Engineer: The target is a cytochrome c oxidase subunit from Pentapetalae.

Target sequence: MDEIELKTAPADFRFPTTNQTRHCFTRYIEFHRCLTAKGEESGECERFAKYYRALCPGEWVDKWNEQRENGTFPGPL

Starting minibinder sequence: SKEARERRSIEFMVGEAAAAVRAYRRNPGVSLYDLEIDLALIQMLMIMAAKSPALQRQLRRMRRQVQALIRAKQ

Analyst: All structures and binding outcomes here are computed predictions, not measurements.

Engineer: Is the binder with I37->A/A40->L predicted to be weaker or stronger?

Analyst: Far weaker, so the starting design remains our baseline. In the binder's second helix, I37 rests against target I29 and A40 against target F25. The variant has no reliable placement on the target. Shrinking one side chain may leave a gap and enlarging the other may crowd the surface, but their effects can't be separated.

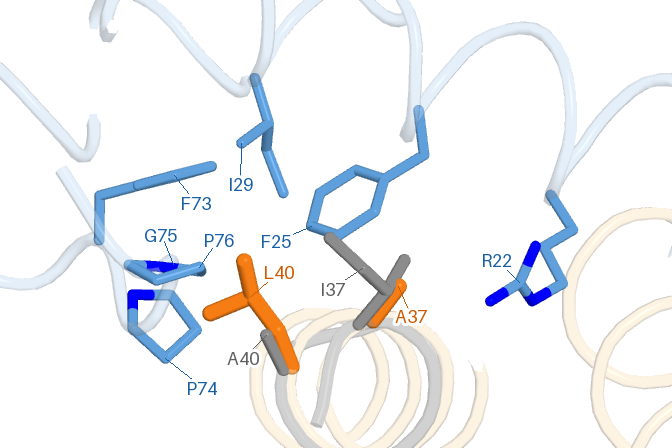
I37->A/A40->L overlaid on the baseline pose near target F25 and I29, with old side chains gray, new ones orange and target residues blue. Throughout, dashed lines are the polar contacts of just the one model drawn; the discussion ignores those that don't recur across predictions.

Engineer: With D38->W, would the binder be expected to hold the target more firmly?

Analyst: No, less firmly. Binder D38, in the second helix, just grazes target R22, and with tryptophan the docking becomes uncertain. A small acid probably suits that arginine's surroundings better than a bulky, neutral ring.

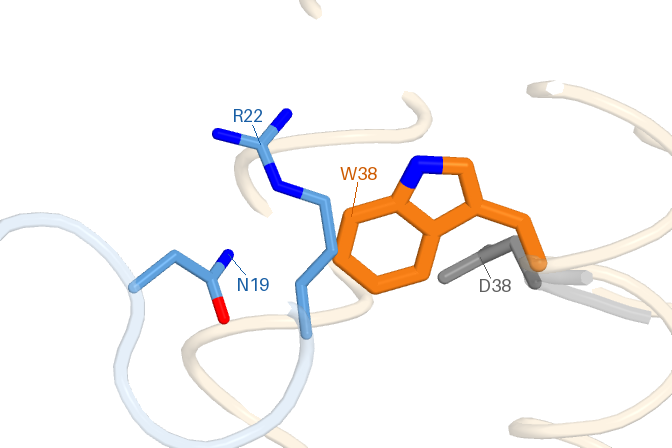
D38->W beside target N19 and R22.

Engineer: Tell me whether the A23->R/L41->E variant gains or loses predicted affinity.

Analyst: It loses a great deal, and no convincing complex emerges. Binder A23, in the first helix, has no steady partner, while L41, in the second, nestles against target T21 and F25. Burying a charge there is the likelier problem, though the arginine could contribute.

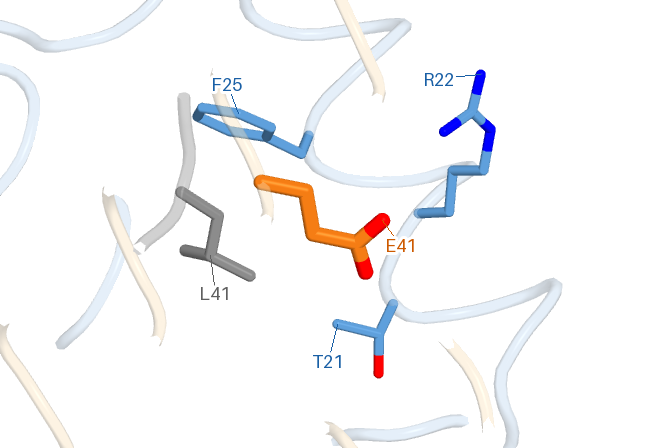
L41->E among target T21, R22 and F25.

Engineer: Weaker or stronger in the predictions: R5->A/Y24->F?

Analyst: Neither, so the baseline stays. In the first helix, alanine gives up R5's faint contact with target E59. Phenylalanine loses Y24's hydrogen bond to target R22 but lies against target F13, R14 and R22, which may compensate.

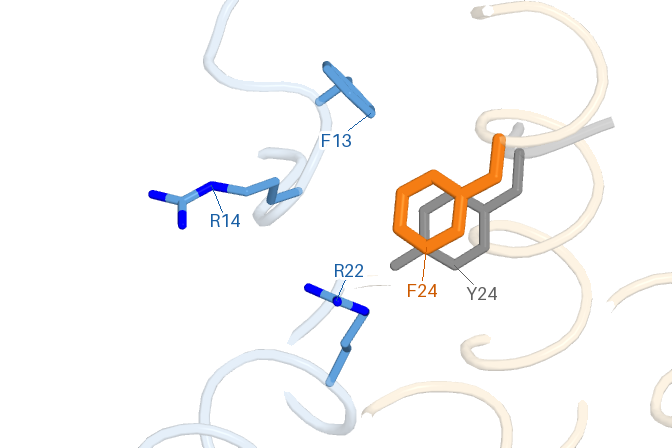
Y24->F beside target F13, R14 and R22.

Engineer: Would N27->F give a firmer modelled hold?

Analyst: No, about the same, and it isn't kept. Binder N27 is a loop residue without a regular partner. Phenylalanine reaches target F13, but binder Y24 stops leaning on target R22, so one contact may simply offset another.

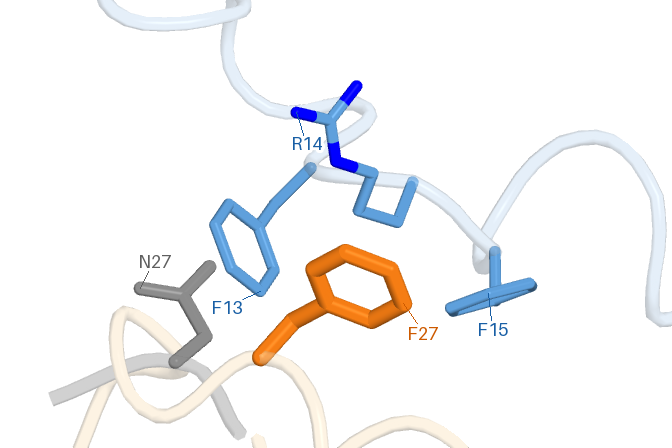
N27->F near target F13, R14 and F15.

Engineer: Does F12->L gain or lose computed affinity?

Analyst: It loses affinity. Binder F12, in the first helix, lies against target W60, and the leucine variant finds no dependable position. Leucine is still hydrophobic, so the size or flat face of the aromatic ring seems to matter.

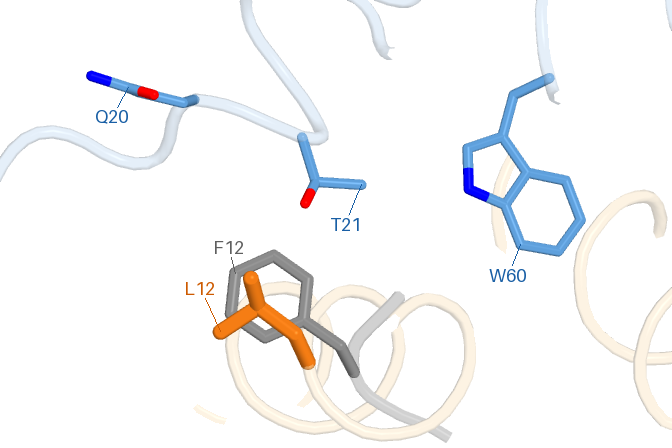
F12->L near target Q20, T21 and W60.

Engineer: Is predicted binding weaker or stronger with R5->G/L41->Y?

Analyst: Far weaker, with no trustworthy pose. Binder R5 only brushes target E59, whereas L41 fits against target T21 and F25. Tyrosine may be too large for that space, and glycine may also loosen the first helix.

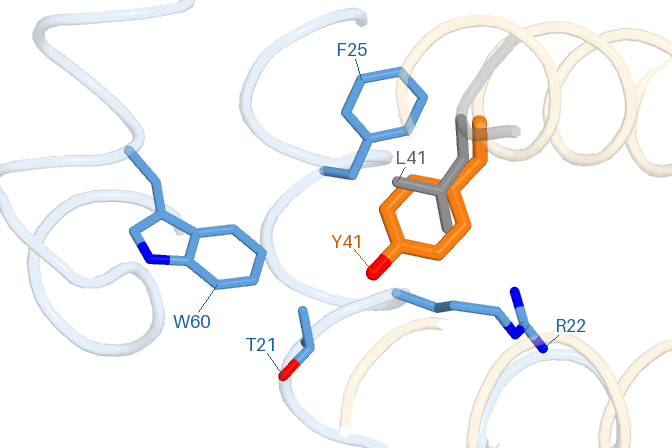
L41->Y among target T21, R22, F25 and W60.

Engineer: Would the binder be expected to grip more firmly with A40->M?

Analyst: Yes, more firmly, and this becomes the baseline. Alanine touches only target F25, while methionine reaches target I29 too. Nearby, binder Y33 gains a hydrogen bond to target E30, binder E36 a salt bridge to target R33, and binder I37 a contact with target T26. The long, flexible side chain plausibly fills spare hydrophobic space and settles the second helix.

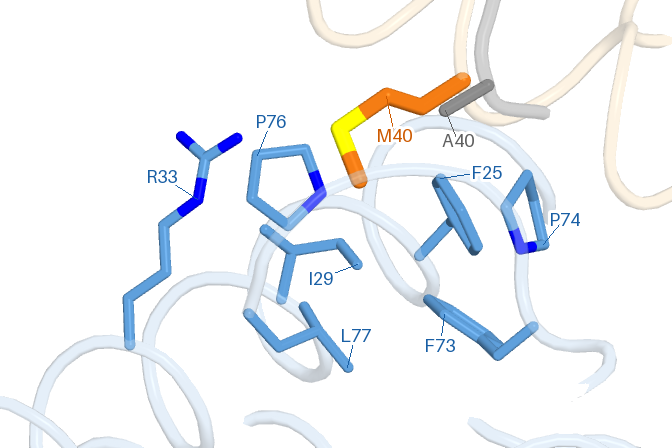
A40->M near target F25, I29, R33 and P74.

Engineer: Tell me whether E16->Q/L41->T gains or loses modelled affinity.

Analyst: It loses heavily, and the binder's placement becomes uncertain. Binder E16, in the first helix, hydrogen-bonds with target N19, the target T21 side chain and the target backbone at Q20 and T21. Neutral glutamine may serve that network poorly, while threonine offers target T21 and F25 less hydrophobic surface than leucine. Either could be responsible.

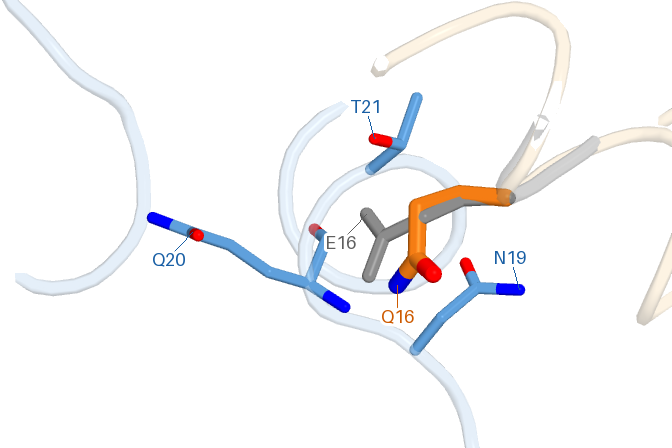
E16->Q overlaid on the baseline pose beside target N19, Q20 and T21.

Engineer: Weaker or stronger, as computed: the binder with A20->D?

Analyst: Neither, so the baseline is unchanged. Binder A20, in the first helix, skims target N19 and R22, and aspartate hydrogen-bonds to that asparagine. Binder R5 gains a salt bridge to target E59, but binder E36 loses its bridge to target R33, and binder I37 shifts from target T26 to R22. These changes appear to cancel.

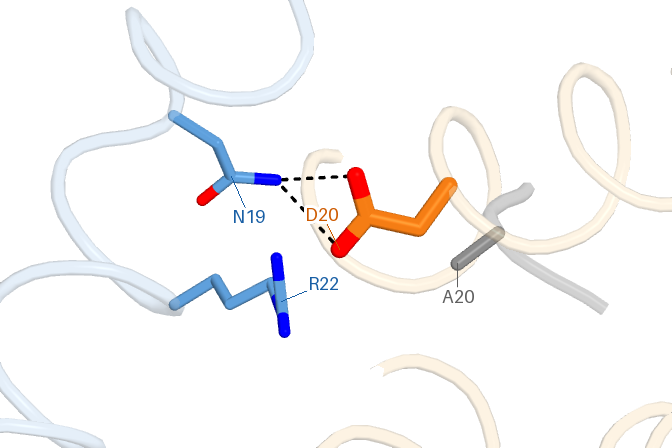
A20->D beside target N19 and R22.

Engineer: Would M13->L/E36->R tighten the predicted hold?

Analyst: No, it loosens it greatly. In the first helix, leucine keeps M13's contacts with target T21 and W60. In the second, arginine loses E36's salt bridge to target R33 and finds no steady partner. Binder D34 also stops resting against target R22, and binder L41 against target T21. Charge repulsion or leucine's branched shape could be at fault.

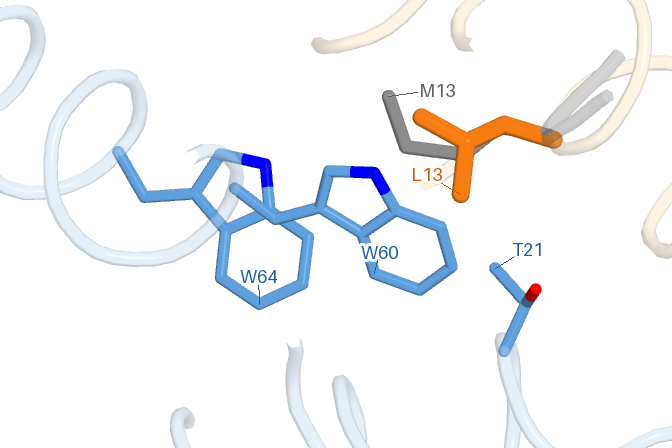
M13->L among target T21, W60 and W64.

Engineer: Does expected affinity rise or fall with E16->V?

Analyst: It falls sharply. Valine touches target T18 and T21, but glutamate's hydrogen bonds are gone. Binder M44 picks up target F73, yet binder M13 leaves target T21, and binder E36 and D38 lose their salt bridges to target R33 and R22. This suggests that the polar network at position 16 helps align the whole interface.

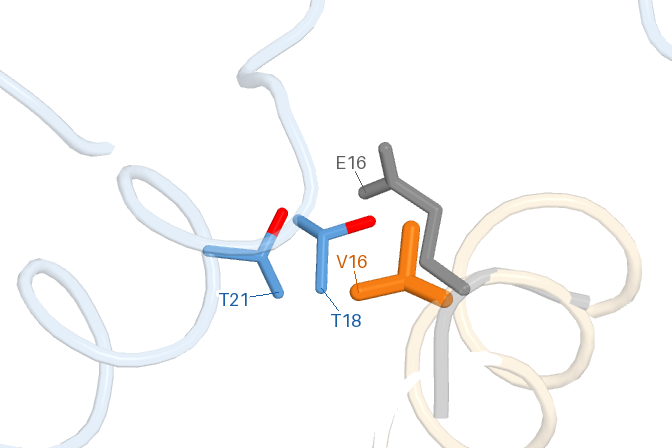
E16->V near target T18 and T21, with the old binder overlaid on the new pose.

Engineer: Is E6->L/L41->E modelled as weaker or stronger?

Analyst: Far weaker, without a credible docked arrangement. Binder E6, in the first helix, has only marginal contact with target K63. Both variants containing L41->E fare badly, which points to a cost for putting charge against target T21 and F25, although neither isolates it.

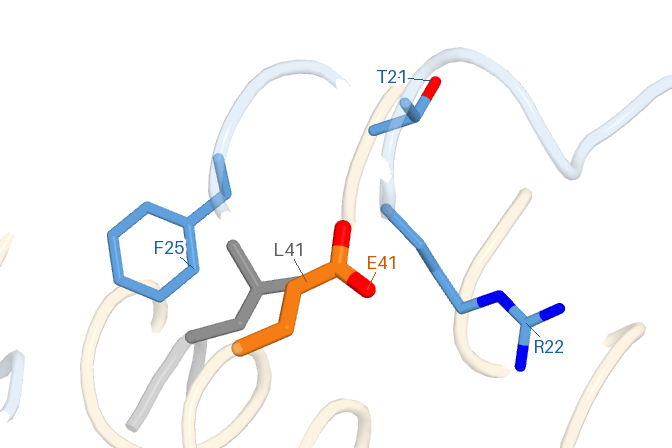
L41->E beside target T21, R22 and F25.

Engineer: With A20->D/M46->E, would the binder be predicted to hold on more firmly?

Analyst: Yes, and both replacements join the baseline. Binder D20 again turns a glancing contact into a hydrogen bond with target N19, with the same changes at binder E36 and I37, while binder I47 gains target T72. Position 46, in the second helix, has no lasting target contact before or after. Since A20->D alone is neutral, M46->E seems to matter, by itself or in combination, but the contacts don't show why.

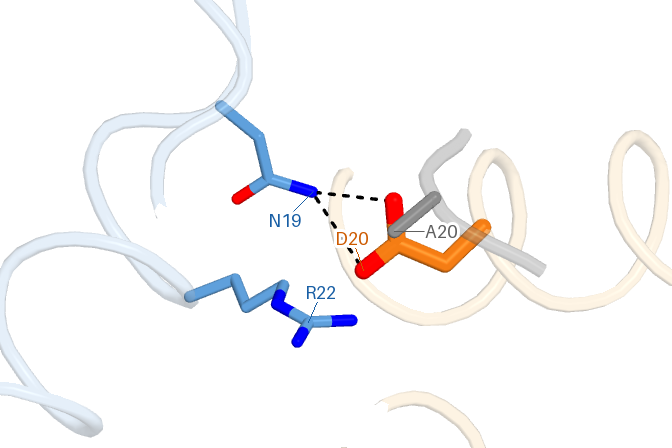
A20->D near target N19 and R22.

Engineer: Tell me whether M44->S/I47->P gains or loses computed affinity.

Analyst: It gains a great deal, and both are carried forward. In the second helix, M44 lies against target F25, W64 and P74. Serine keeps the last of these contacts, hydrogen-bonds to target W64 and makes a backbone hydrogen bond with target Q67. Binder I47 rests on target Q67 and T72, whereas proline only grazes the glutamine.

Meanwhile, binder M40 reaches target P74 and G75, and binder M48 reaches target W64. A smaller side chain and a helix-bending proline may let this stretch sit closer, but neither can take the credit alone.

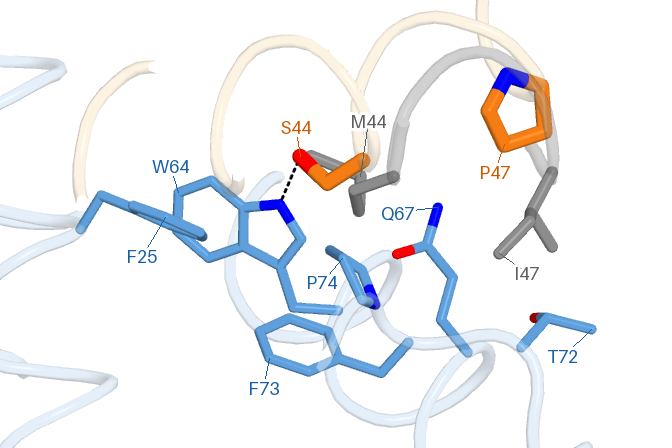
M44->S/I47->P among target F25, W64, Q67, T72 and P74.

Engineer: Weaker or stronger by prediction: F12->V/L41->I?

Analyst: Weaker. Binder F12 spans target L6 and W60, while valine reaches only the tryptophan. Isoleucine keeps L41's contacts with target T21 and F25 and adds target R22, though binder M40 loses target G75. Losing the ring is the likelier cause, given F12->L, but isoleucine isn't cleared.

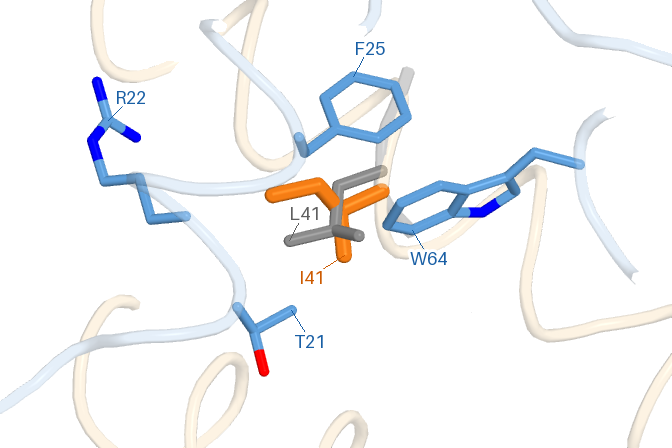
L41->I among target T21, R22, F25 and W64.

Engineer: Would M13->E make the modelled grip firmer?

Analyst: No, much less firm. Glutamate still touches target T21 and W60 and even hydrogen-bonds to the threonine. Despite some new contacts along the second helix, binder F12 loses target W60, and binder E16 loses its backbone-mediated bonds with target N19 and T21. A partly buried charge beside E16 probably costs more than the new bond returns.

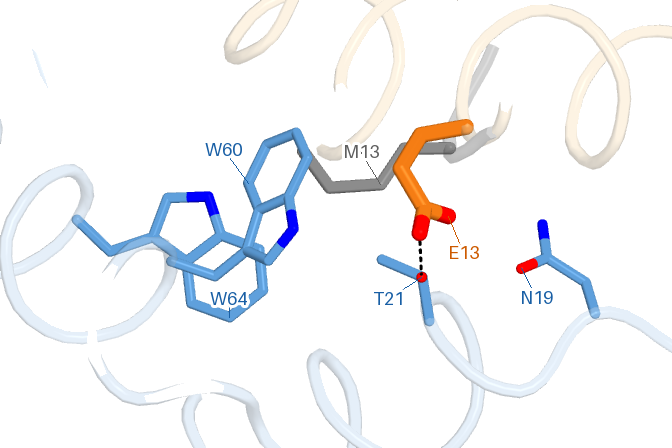
M13->E near target N19, T21, W60 and W64.

Engineer: Does R5->Q/R26->W gain or lose predicted affinity?

Analyst: Neither, so the baseline stays. Both sit in the first helix, where glutamine brushes target E59 much as R5 does, and neither residue at position 26 engages the target steadily. Binder E36 regains its salt bridge to target R33, with no evident benefit.

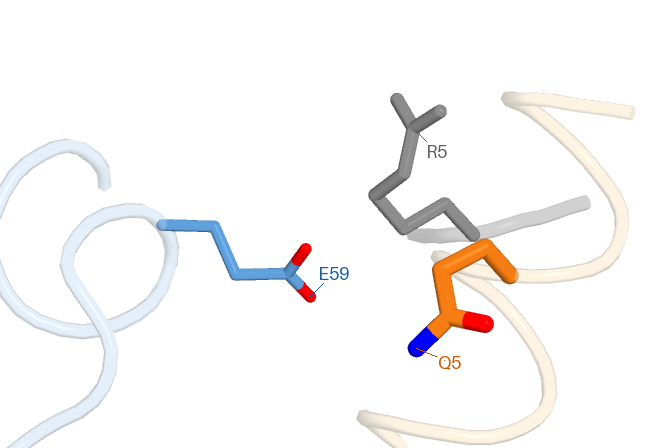
R5->Q beside target E59.

Engineer: Is the binder with E16->D/R26->M expected to be weaker or stronger?

Analyst: Neither, and it isn't adopted. Aspartate preserves glutamate's hydrogen bonds and close fit with target N19 and T21, while binder position 26 still lacks a partner. The carboxylate apparently matters more than the side chain's length.

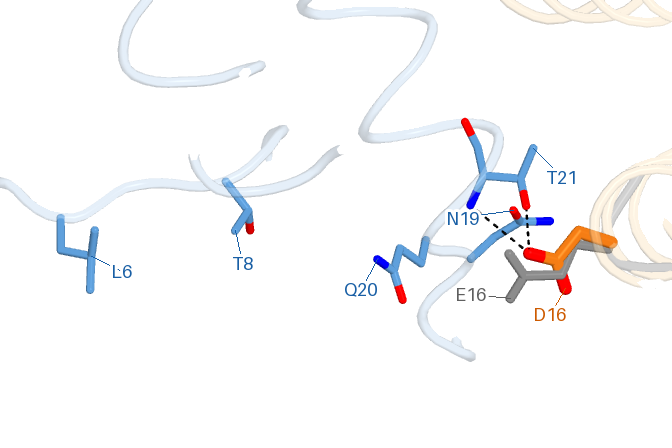
E16->D beside target N19, Q20 and T21.

Engineer: Which design is best overall?

Analyst: The one carrying A20->D/A40->M/M44->S/M46->E/I47->P. It is predicted to bind far better than the start, with a confidently modelled interface.

Final sequence: SKEARERRSIEFMVGEAAADVRAYRRNPGVSLYDLEIDLMLIQSLEPMAAKSPALQRQLRRMRRQVQALIRAKQ

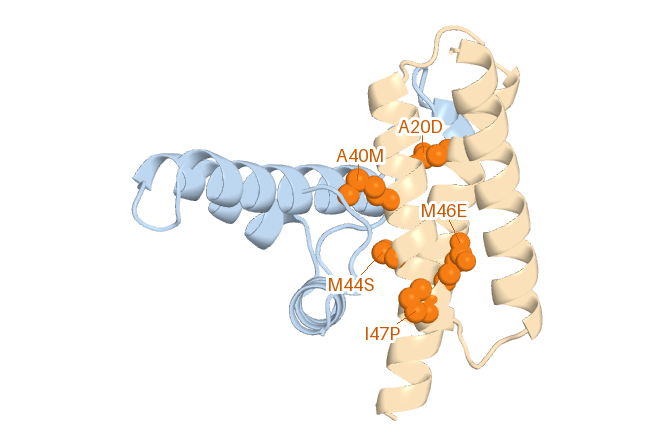
The final complex, with the target pale blue, the binder pale orange and side chains that differ from the start as orange spheres.

Engineer: What does this target want from a binder?

Analyst: On the binder's first helix, the predictions favor an aromatic ring at 12 against target L6 and W60, methionine at 13 against target T21 and W60, and an acid at 16 to hydrogen-bond with target N19 and T21.

On the second, they favor aspartates at 34 and 38 around target R22, a long hydrophobic side chain at 40 across target F25, I29 and P74, and leucine at 41 against target T21 and F25. Serine at 44, bonding to target W64, is favored together with proline at 47, as is aspartate at 20 together with glutamate at 46.

Binder positions 5, 26 and 27 look tolerant. The predictions argue against losing the ring at 12, putting an acid at 13, removing the acid at 16 or adding a bulky ring at 38. Charged, polar or oversized side chains at 41 also look unfavorable, although that evidence comes entirely from paired replacements.